# Substitutions in a minibinder against an NTF2 family protein

The target is a nuclear transport factor 2 family protein from Actinomycetes.

Target sequence: MTELKPDFHEVLARTEGPTATLDVFRRWHEAVDAQDLAAVRSCMADDIVVEIPFSESGQVEEGKFRSYVGIDAATDFWAVAFTAEGESEGPCNCEITLSADGTTVFLETYGKLTMANGRDYRNRYIMKMITENNMVKHVREYYNPIQSAYAFGRPIAGHITVESLSS

Starting binder sequence: MTNEETKQDLIARTKALIERLKDDPSEDAQTVKRSGRKMIAVLESGPLTASTLRALSMALDVLEEAGAEGNANLFFQHVA

Folding the sequences together gives this model.
């Protein structure tokens, strides 16, 4: 039985790939973990797109699922999120994979943080990050929306999974 | 109002919210106060754009409502 331990920096240190890509990837994750809004903003391209395809809304179409387009919207997302989030134990059980051209980084990980509301929020993630010109250009964050719905006290769009015609 | 004036107004509003709830031991009040302290930390983190100040102002509107209604979940359902 293996206890979960934060290992992002250890795994990243042994990951081979373009220095610029891995440096941006490291800086962005460090900024988010520290809840440092200015540092997060400094990593992002002006035209960044952040997408969350597996959000609680149940929307599956591009343009319909939750997204934040442009550096202001992306920054604002993190600013508001930091008001709800508490301490993070950092990413655990990390696996890092790079695309063949070295521009895209995938992080698979388990994350735990204590929400400001006192709930433990545990999730598993696949984070896709595309870099360009030493900046974050595009992010897709995939997580388990059942876990996020619990942590944030949101109704799940579970009525979408019921095929009956009842209303 | 300038961005700095807006930031200071939001900080003052958040501090007032925390003060109004200082003696309320309920879980909802403690949660609202904790998120209020996080709001202040974000507001004090450095220069903020007008866009970010508007987003935080909207979040604070909801946090104030959560405090007034005694229902912290209103805030968490609103935020990311």
């Amino acid at each position: 039985m293996t206890e979960l331990k934060p290992d992002f920096h250890e795994v990243l240190a042994r990951t081979e790939g373009p220095t610029a890509t891995l440096d941006v990837f490291r800086r962005w994750h460090e900024a988010v973990d520290a809840q440092d809004l200015a540092a997060v903003r400094s990593c992002m391209a002006d035209d960044i797109v952040v997408e969350i395809p597996f959000s609680e809304s149940g929307q599956v179409e591009e343009g319909k699922f939750r997204s934040y387009v442009g550096i202001d919207a992306a920054t604002d997302f993190w600013a508001v999120a930091f008001t709800a989030e508490g301490e993070s134990e950092g990413p655990c059980n990390c696996e890092i994979t790079l695309s063949a051209d070295g521009t895209t980084v995938f992080l698979e990980t388990y994350g735990k943080l204590t929400m400001a509301n006192g709930r433990d929020y545990r999730n598993r993630y696949i984070m896709k990050m595309i870099t360009e010109n030493n900046m974050v250009k595009h992010v897709r964050e995939y997580y388990n929306p059942i876990q996020s719905a619990y942590a944030f006290g949101r109704p799940i769009a579970g009525h979408i999974t019921v095929e009956s015609l009842s209303s | 109002m300038t961005n700095e004036e807006t930031k200071q107004d939001l900080i003052a509003r958040t501090k007032a919210l925390i003060e109004r709830l200082k003696d309320d031991p309920s879980e909802d009040a403690q949660t609202v106060k904790r998120s209020g302290r996080k709001m202040i930390a974000v507001l004090e983190s450095g220069p903020l754009t007008a866009s970010t100040l508007r987003a935080l102002s909207m979040a604070l509107d909801v946090l104030e409502e959560a405090g007034a209604e005694g229902n912290a979940n209103l805030f968490f359902q609103h935020v990311a």

Every structure and outcome here is a computer prediction, with nothing measured in a lab.

## Trial 1

Q: The binder's Ser51 touches the target's Asp72 and hydrogen-bonds to its Asp76, while binder Ala59 rests on target Val80. What follows from Ser51 to Asn with Ala59 to Pro?

A: A large predicted loss against the starting design. No reliable binding arrangement emerges. Proline may distort helix 3, though the paired substitutions cannot be judged separately.

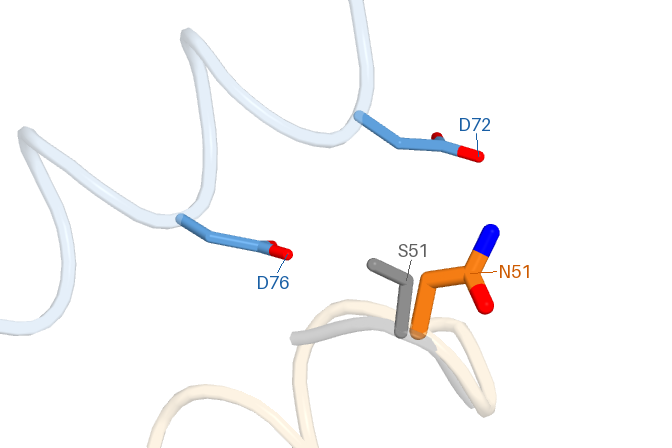
Ser51 to Asn, overlaid on the earlier pose near target Asp72 and Asp76, with the old side chain gray, the new orange and target residues blue. Only one of the repeated predictions is pictured each time, with dashes for its possible hydrogen bonds; the description keeps to bonds found in a majority of the models.

## Trial 2

Q: Leu56, in binder helix 3, lies against the target's Ala79 and Val80. What does Leu56 to Ala do?

A: It makes a far poorer predicted binder. Alanine reaches only Val80, the binder shifts, and its Phe75 leaves target Ala84. Leucine's bulk probably seats the binder on this nonpolar patch.

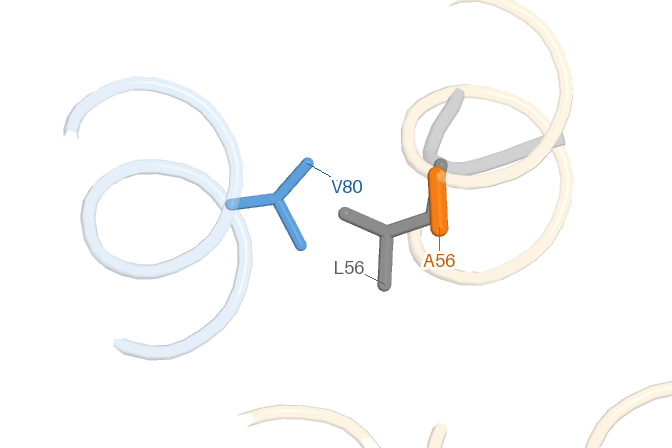
Leu56 to Ala near target Val80, with the old binder overlaid on the new pose.

## Trial 3

Q: Ser35, in binder helix 2, hydrogen-bonds to the backbone of target Thr83. How does Ser35 to Ala fare?

A: It brings a predicted gain and becomes the running best. Alanine only grazes Thr83, and binder Phe76 loses touch with target Asn117. The contacts don't explain the gain; alanine's preference for helices might.

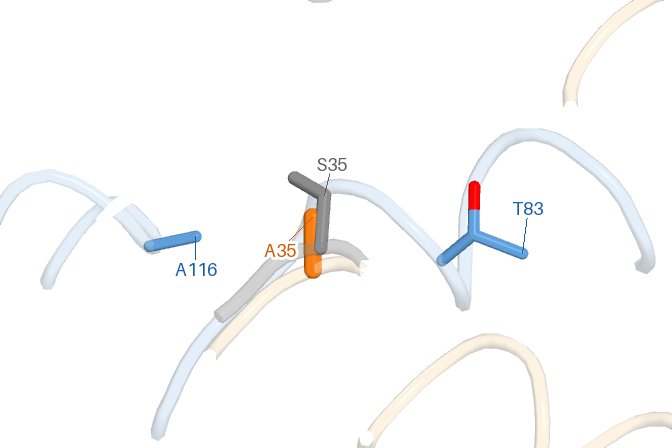
Ser35 to Ala beside target Thr83 and Ala116.

## Trial 4

Q: The binder's Lys38, in helix 2, hydrogen-bonds to target Gln35 and leans on target Thr83. What about Lys38 to Gln?

A: The result is a predicted loss. Glutamine bonds to the target backbone at Phe82, Thr83 and Glu85 but gives up Gln35. Lysine's reach, or its positive charge near the end of a target helix, may matter more.

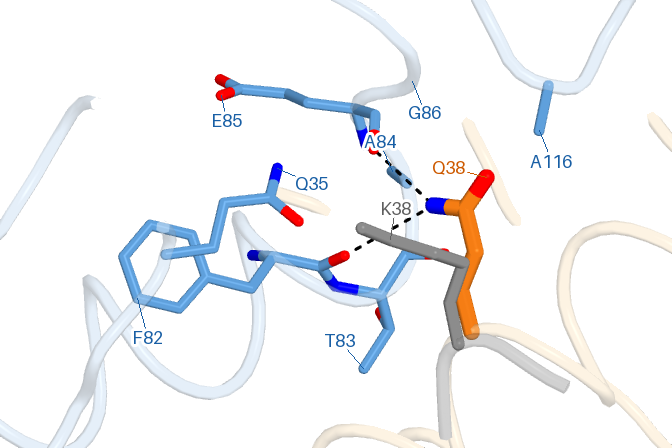
Lys38 to Gln among target Gln35, Phe82, Thr83 and Glu85.

## Trial 5

Q: In binder helix 2, Ala35 and Ser45 just brush the target's Thr83 and Leu37, respectively. What comes of Ala35 to Arg with Ser45 to Trp?

A: This is a far poorer predicted binder, with no dependable placement on the target. Either large side chain could be crowding the interface.

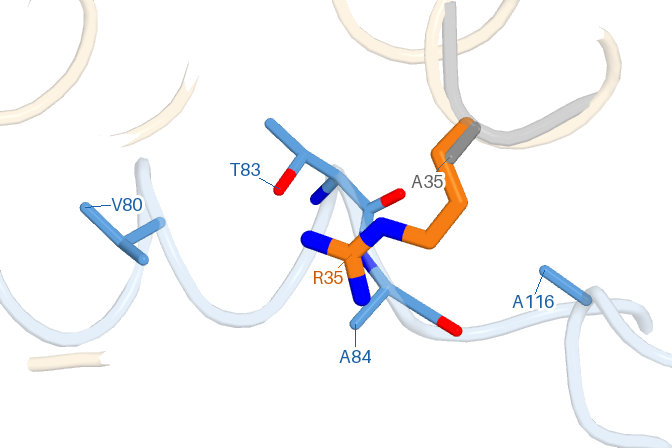
Ala35 to Arg, overlaid on the earlier pose near target Val80, Thr83, Ala84 and Ala116.

## Trial 6

Q: Binder Lys38 contacts target Gln35 and Thr83, and Ala55 in helix 3 sits against target Asp76. Suppose we combine Lys38 to Ala with Ala55 to Met?

A: The predicted loss is large, and the complex takes no convincing shape. Alanine cannot make lysine's side-chain hydrogen bond, and methionine may be too big beside Asp76; either could be responsible.

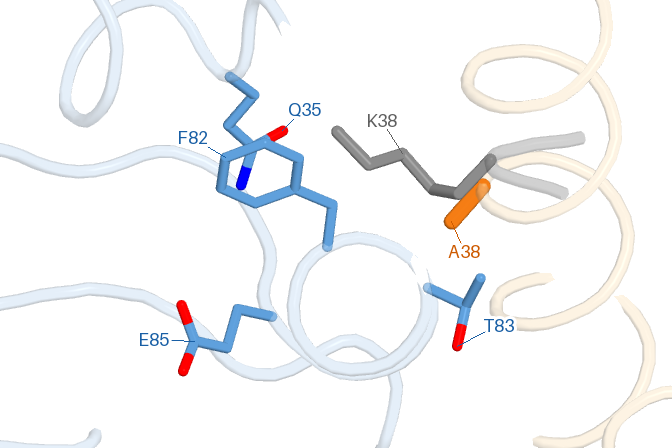
Lys38 to Ala near target Gln35, Phe82, Thr83 and Glu85.

## Trial 7

Q: In binder helix 4, Phe75 covers target Thr83 and Ala84. Its neighbour Val79 touches target Val80 and Ala84 and bonds through its backbone to target Arg154. What do Phe75 to Gln and Val79 to Met do?

A: Together they give a far poorer predicted binder, whose position is uncertain. A polar glutamine or a longer methionine plausibly upsets this close nonpolar fit.

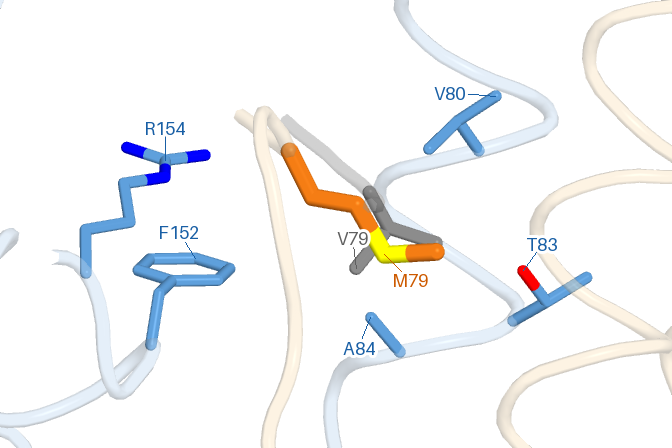
Val79 to Met near target Val80, Ala84, Phe152 and Arg154.

## Trial 8

Q: Leu48, in a binder loop, skims target Leu37, and binder Ala59 meets target Val80. How do Leu48 to Lys and Ala59 to Pro fare?

A: They produce a large predicted loss. Yet lysine settles against Leu37, proline keeps Val80, and new hydrogen bonds appear elsewhere. Strain from a proline within a helix would fit both this and trial 1, although it is never tested alone.

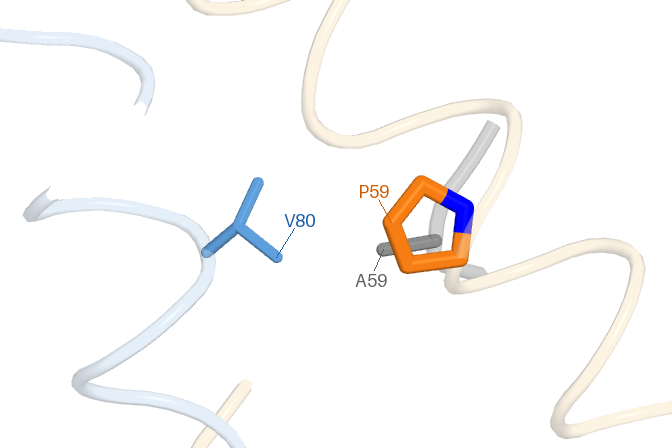
Ala59 to Pro against target Val80.

## Trial 9

Q: Binder Ile40, in helix 2, has no lasting target contact. Phe76, in helix 4, touches the target's Ala84, Met115, Ala116 and Phe152, with a backbone bond to Arg154. What happens with Ile40 to Val and Phe76 to Met?

A: The pair yields a predicted gain and joins Ala35 in the running best. Valine stays off the target. Methionine keeps Ala84, Met115 and Phe152, trades Ala116 for Asn117, and drops the Arg154 bond. Binder Lys38 adds bonds to the target's Phe82 and Glu85 backbone, and binder Val79 reaches target Ala81. A flexible methionine may fit this pocket better, but valine could also contribute.

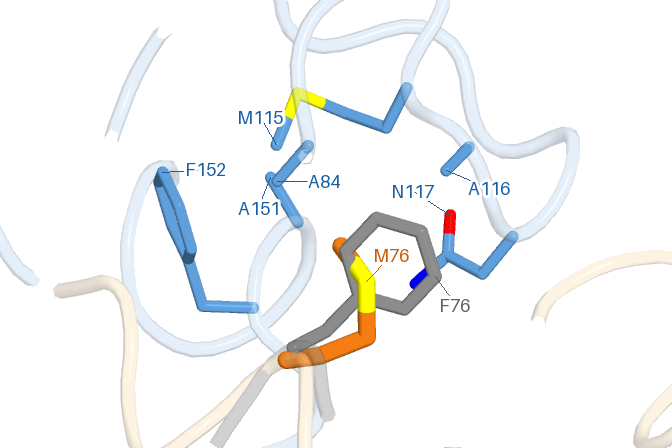
Phe76 to Met among target Ala84, Met115, Asn117 and Phe152.

## Trial 10

Q: Binder Ser51 sits by the target's acidic Asp72 and Asp76, hydrogen-bonding to the latter. What is the effect of Ser51 to Arg?

A: A large predicted loss, leaving no trustworthy pose. Although the charges are complementary, the site probably has room only for a small hydrogen-bonding side chain, which also fits trial 1.

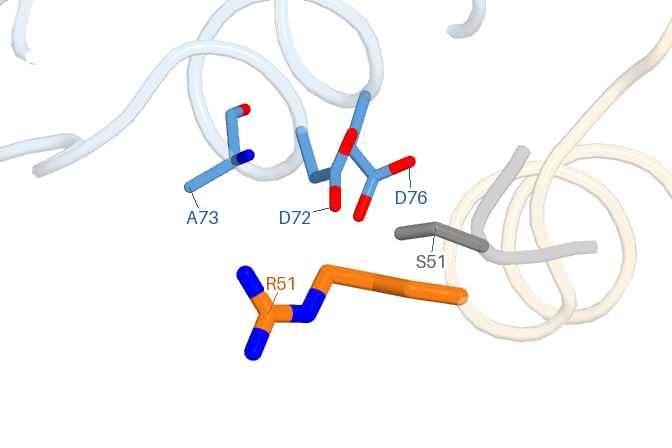
Ser51 to Arg near target Asp72, Ala73 and Asp76.

## Trial 11

Q: The methyl group of binder Ala59 touches target Val80. How does Ala59 to Phe compare?

A: It is a far poorer predicted binder. The ring spreads over the target's Val80, Thr83 and Ala84, but binder Thr31 and Arg34 let go of target Asn117 and Ala116. The extra bulk seems to pry helix 2 from that loop.

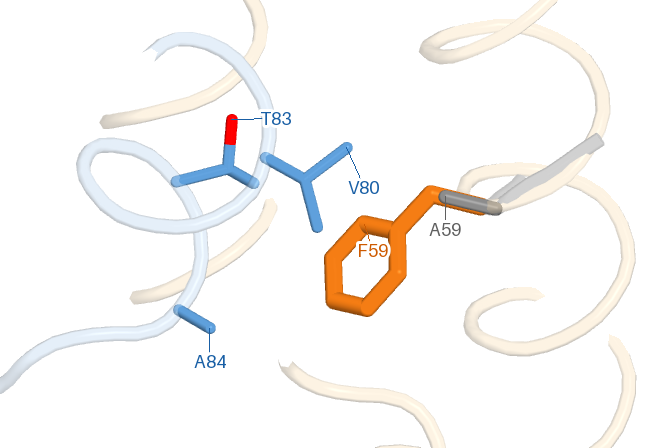
Ala59 to Phe beside target Val80, Thr83 and Ala84.

## Trial 12

Q: Binder Thr31, in helix 2, rests on target Ala116 and Asn117. The binder's terminal Ala80 touches target Phe152 and bonds through its backbone to target Arg154. What do Thr31 to Gln and Ala80 to Leu bring?

A: A large predicted loss follows. Glutamine bonds to Asn117's backbone but leaves Ala116. Leucine adds contacts with target Phe77 and Ala81, and its backbone bond switches to target Arg66. Binder Lys38 also loses its bonds to the target backbone, so the new contacts may come at the expense of established ones.

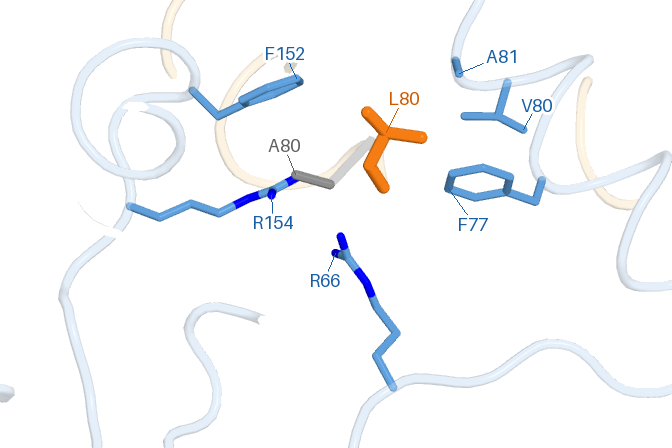
Ala80 to Leu among target Arg66, Phe77, Ala81, Phe152 and Arg154.

## Trial 13

Q: Binder Gln30, in helix 2, makes no consistent target contact, while Met76 nestles among target Ala84, Met115, Asn117 and Phe152. What about Gln30 to Lys with Met76 to Phe?

A: This comes out a poorer predicted binder. Lysine stays clear of the target. Phenylalanine adds Ala116, but binder Val79 loses target Ala81 and Phe152, and binder Lys38 loses target Phe82. With trial 9, this suggests methionine suits its neighbours better, though neither trial isolates it.

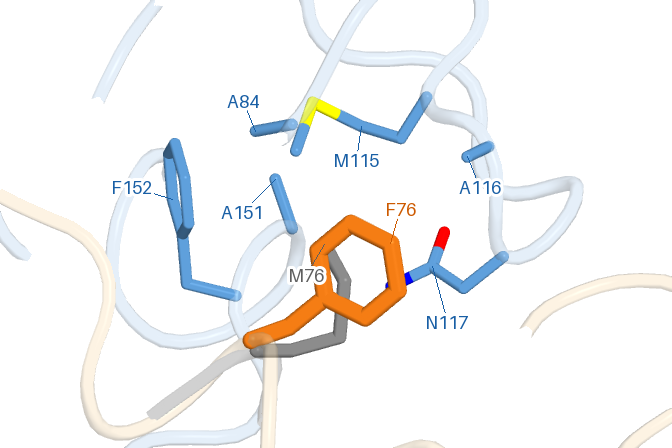
Met76 to Phe among target Ala84, Met115, Ala116, Asn117 and Phe152.

## Trial 14

Q: Binder Lys38 now bonds to target Gln35 and the backbone of Phe82 and Glu85. Thr52, in binder helix 3, bonds to target Asp76 through both side chain and backbone. What follows from Lys38 to Asn with Thr52 to His?

A: The pair causes a large predicted loss. Asparagine bonds to the Thr83 and Glu85 backbone but misses Gln35 and Phe82. Histidine keeps the backbone bond to Asp76, while its ring bonds to target Thr75 instead. Binder Val42 and Leu56 lose target Ala79 and Val80, respectively, hinting that the central packing loosens.

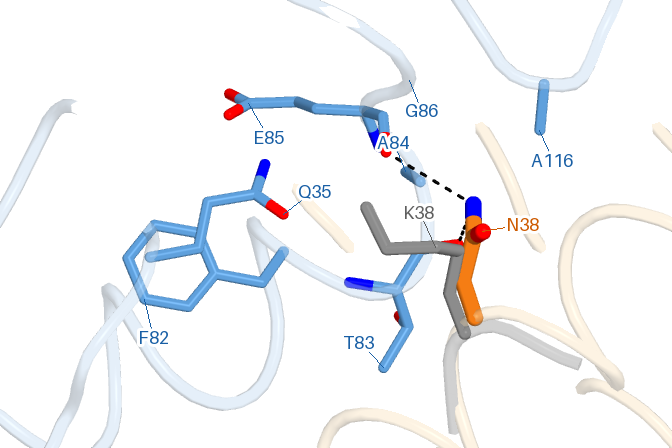
Lys38 to Asn near target Gln35, Phe82, Thr83 and Glu85.

## Trial 15

Q: Met39, in binder helix 2, lies on target Thr83. What does Met39 to Leu do?

A: The variant is a far poorer predicted binder. Leucine still touches Thr83, but binder Leu56 and Ala59 both lose target Val80. Its branched shape may nudge helix 3 out of place.

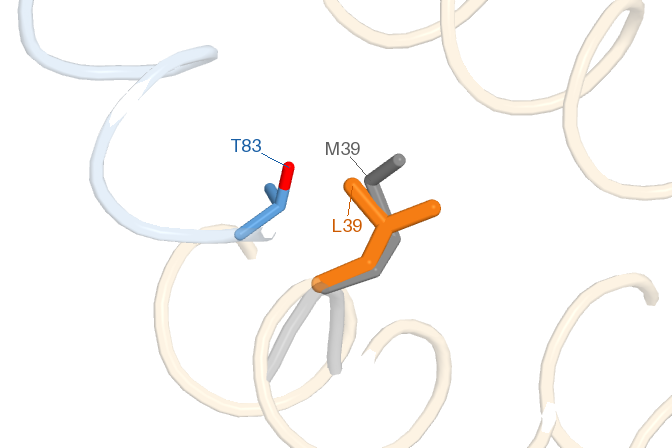
Met39 to Leu against target Thr83.

## Trial 16

Q: The ring of binder Phe75 lies over target Thr83 and Ala84. How does Phe75 to His fare?

A: The predicted loss is large, with no credible docking. Like glutamine in trial 7, histidine is polar, so this spot appears to need a nonpolar surface.

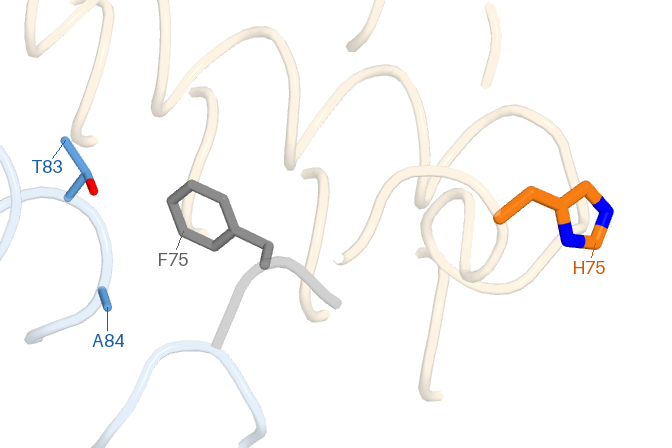
Phe75 to His, overlaid on the earlier pose near target Thr83 and Ala84.

## Trial 17

Q: Binder Ser51 contacts target Asp72 and Asp76, and binder Val79 sits among target Val80, Ala81, Ala84 and Phe152. What comes of Ser51 to Glu with Val79 to Asp?

A: They make a far poorer predicted binder with no well-defined pose. Glutamate would face two like charges, and aspartate would bury a charge among nonpolar groups; either might suffice.

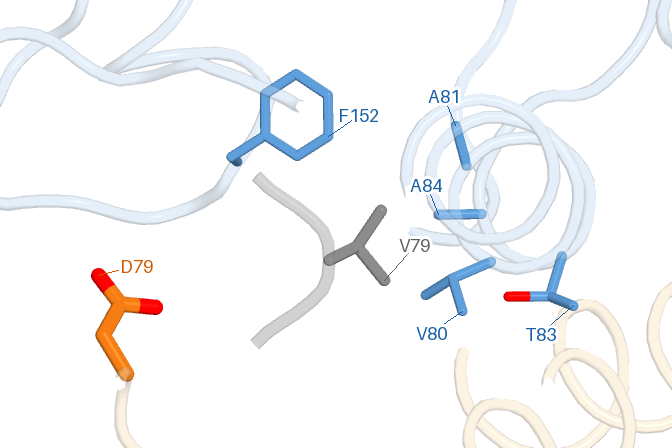
Val79 to Asp, overlaid on the earlier pose near target Val80, Ala81, Ala84 and Phe152.

## What this target wants

The overall best comes from trial 9 and carries Ser35 to Ala, Ile40 to Val and Phe76 to Met. It is a far better predicted binder than the start, with a confidently modelled interface.

Final binder sequence: MTNEETKQDLIARTKALIERLKDDPSEDAQTVKRAGRKMVAVLESGPLTASTLRALSMALDVLEEAGAEGNANLFMQHVA

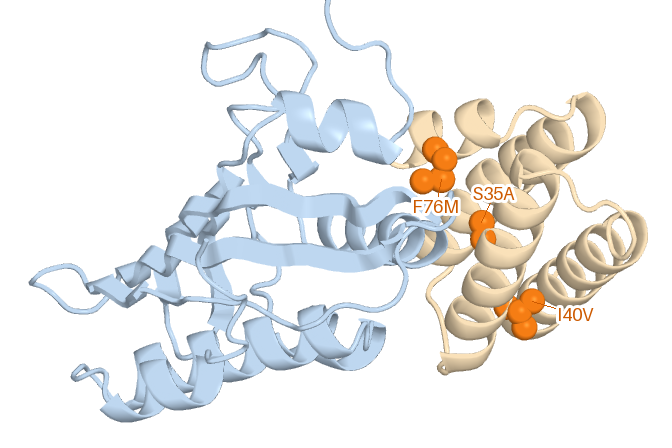
The final complex, with the target pale blue, the binder pale orange and side chains that differ from the start as orange spheres.

The predictions favor close nonpolar packing along the target helix from Ala79 to Ala84. On the binder, that means bulky Leu56 and Phe75, unbranched Met39, compact Val79, and small alanines at 35 and 59. Methionine is tentatively preferred at binder position 76, against target Met115 and Phe152.

Around that patch, they favor the binder's small hydroxyl residues Ser51 and Thr52 at target Asp76, and a long, positive Lys38 reaching target Gln35 and the nearby backbone. The best design also keeps binder Thr31 and Arg34 on the target's Ala116 loop, and binder Gln77 and Ala80 bonded to target Arg154.

They disfavor larger side chains at binder positions 51 and 59, proline in helix 3, polar groups at 75 and probably 79, and new contacts that displace existing ones.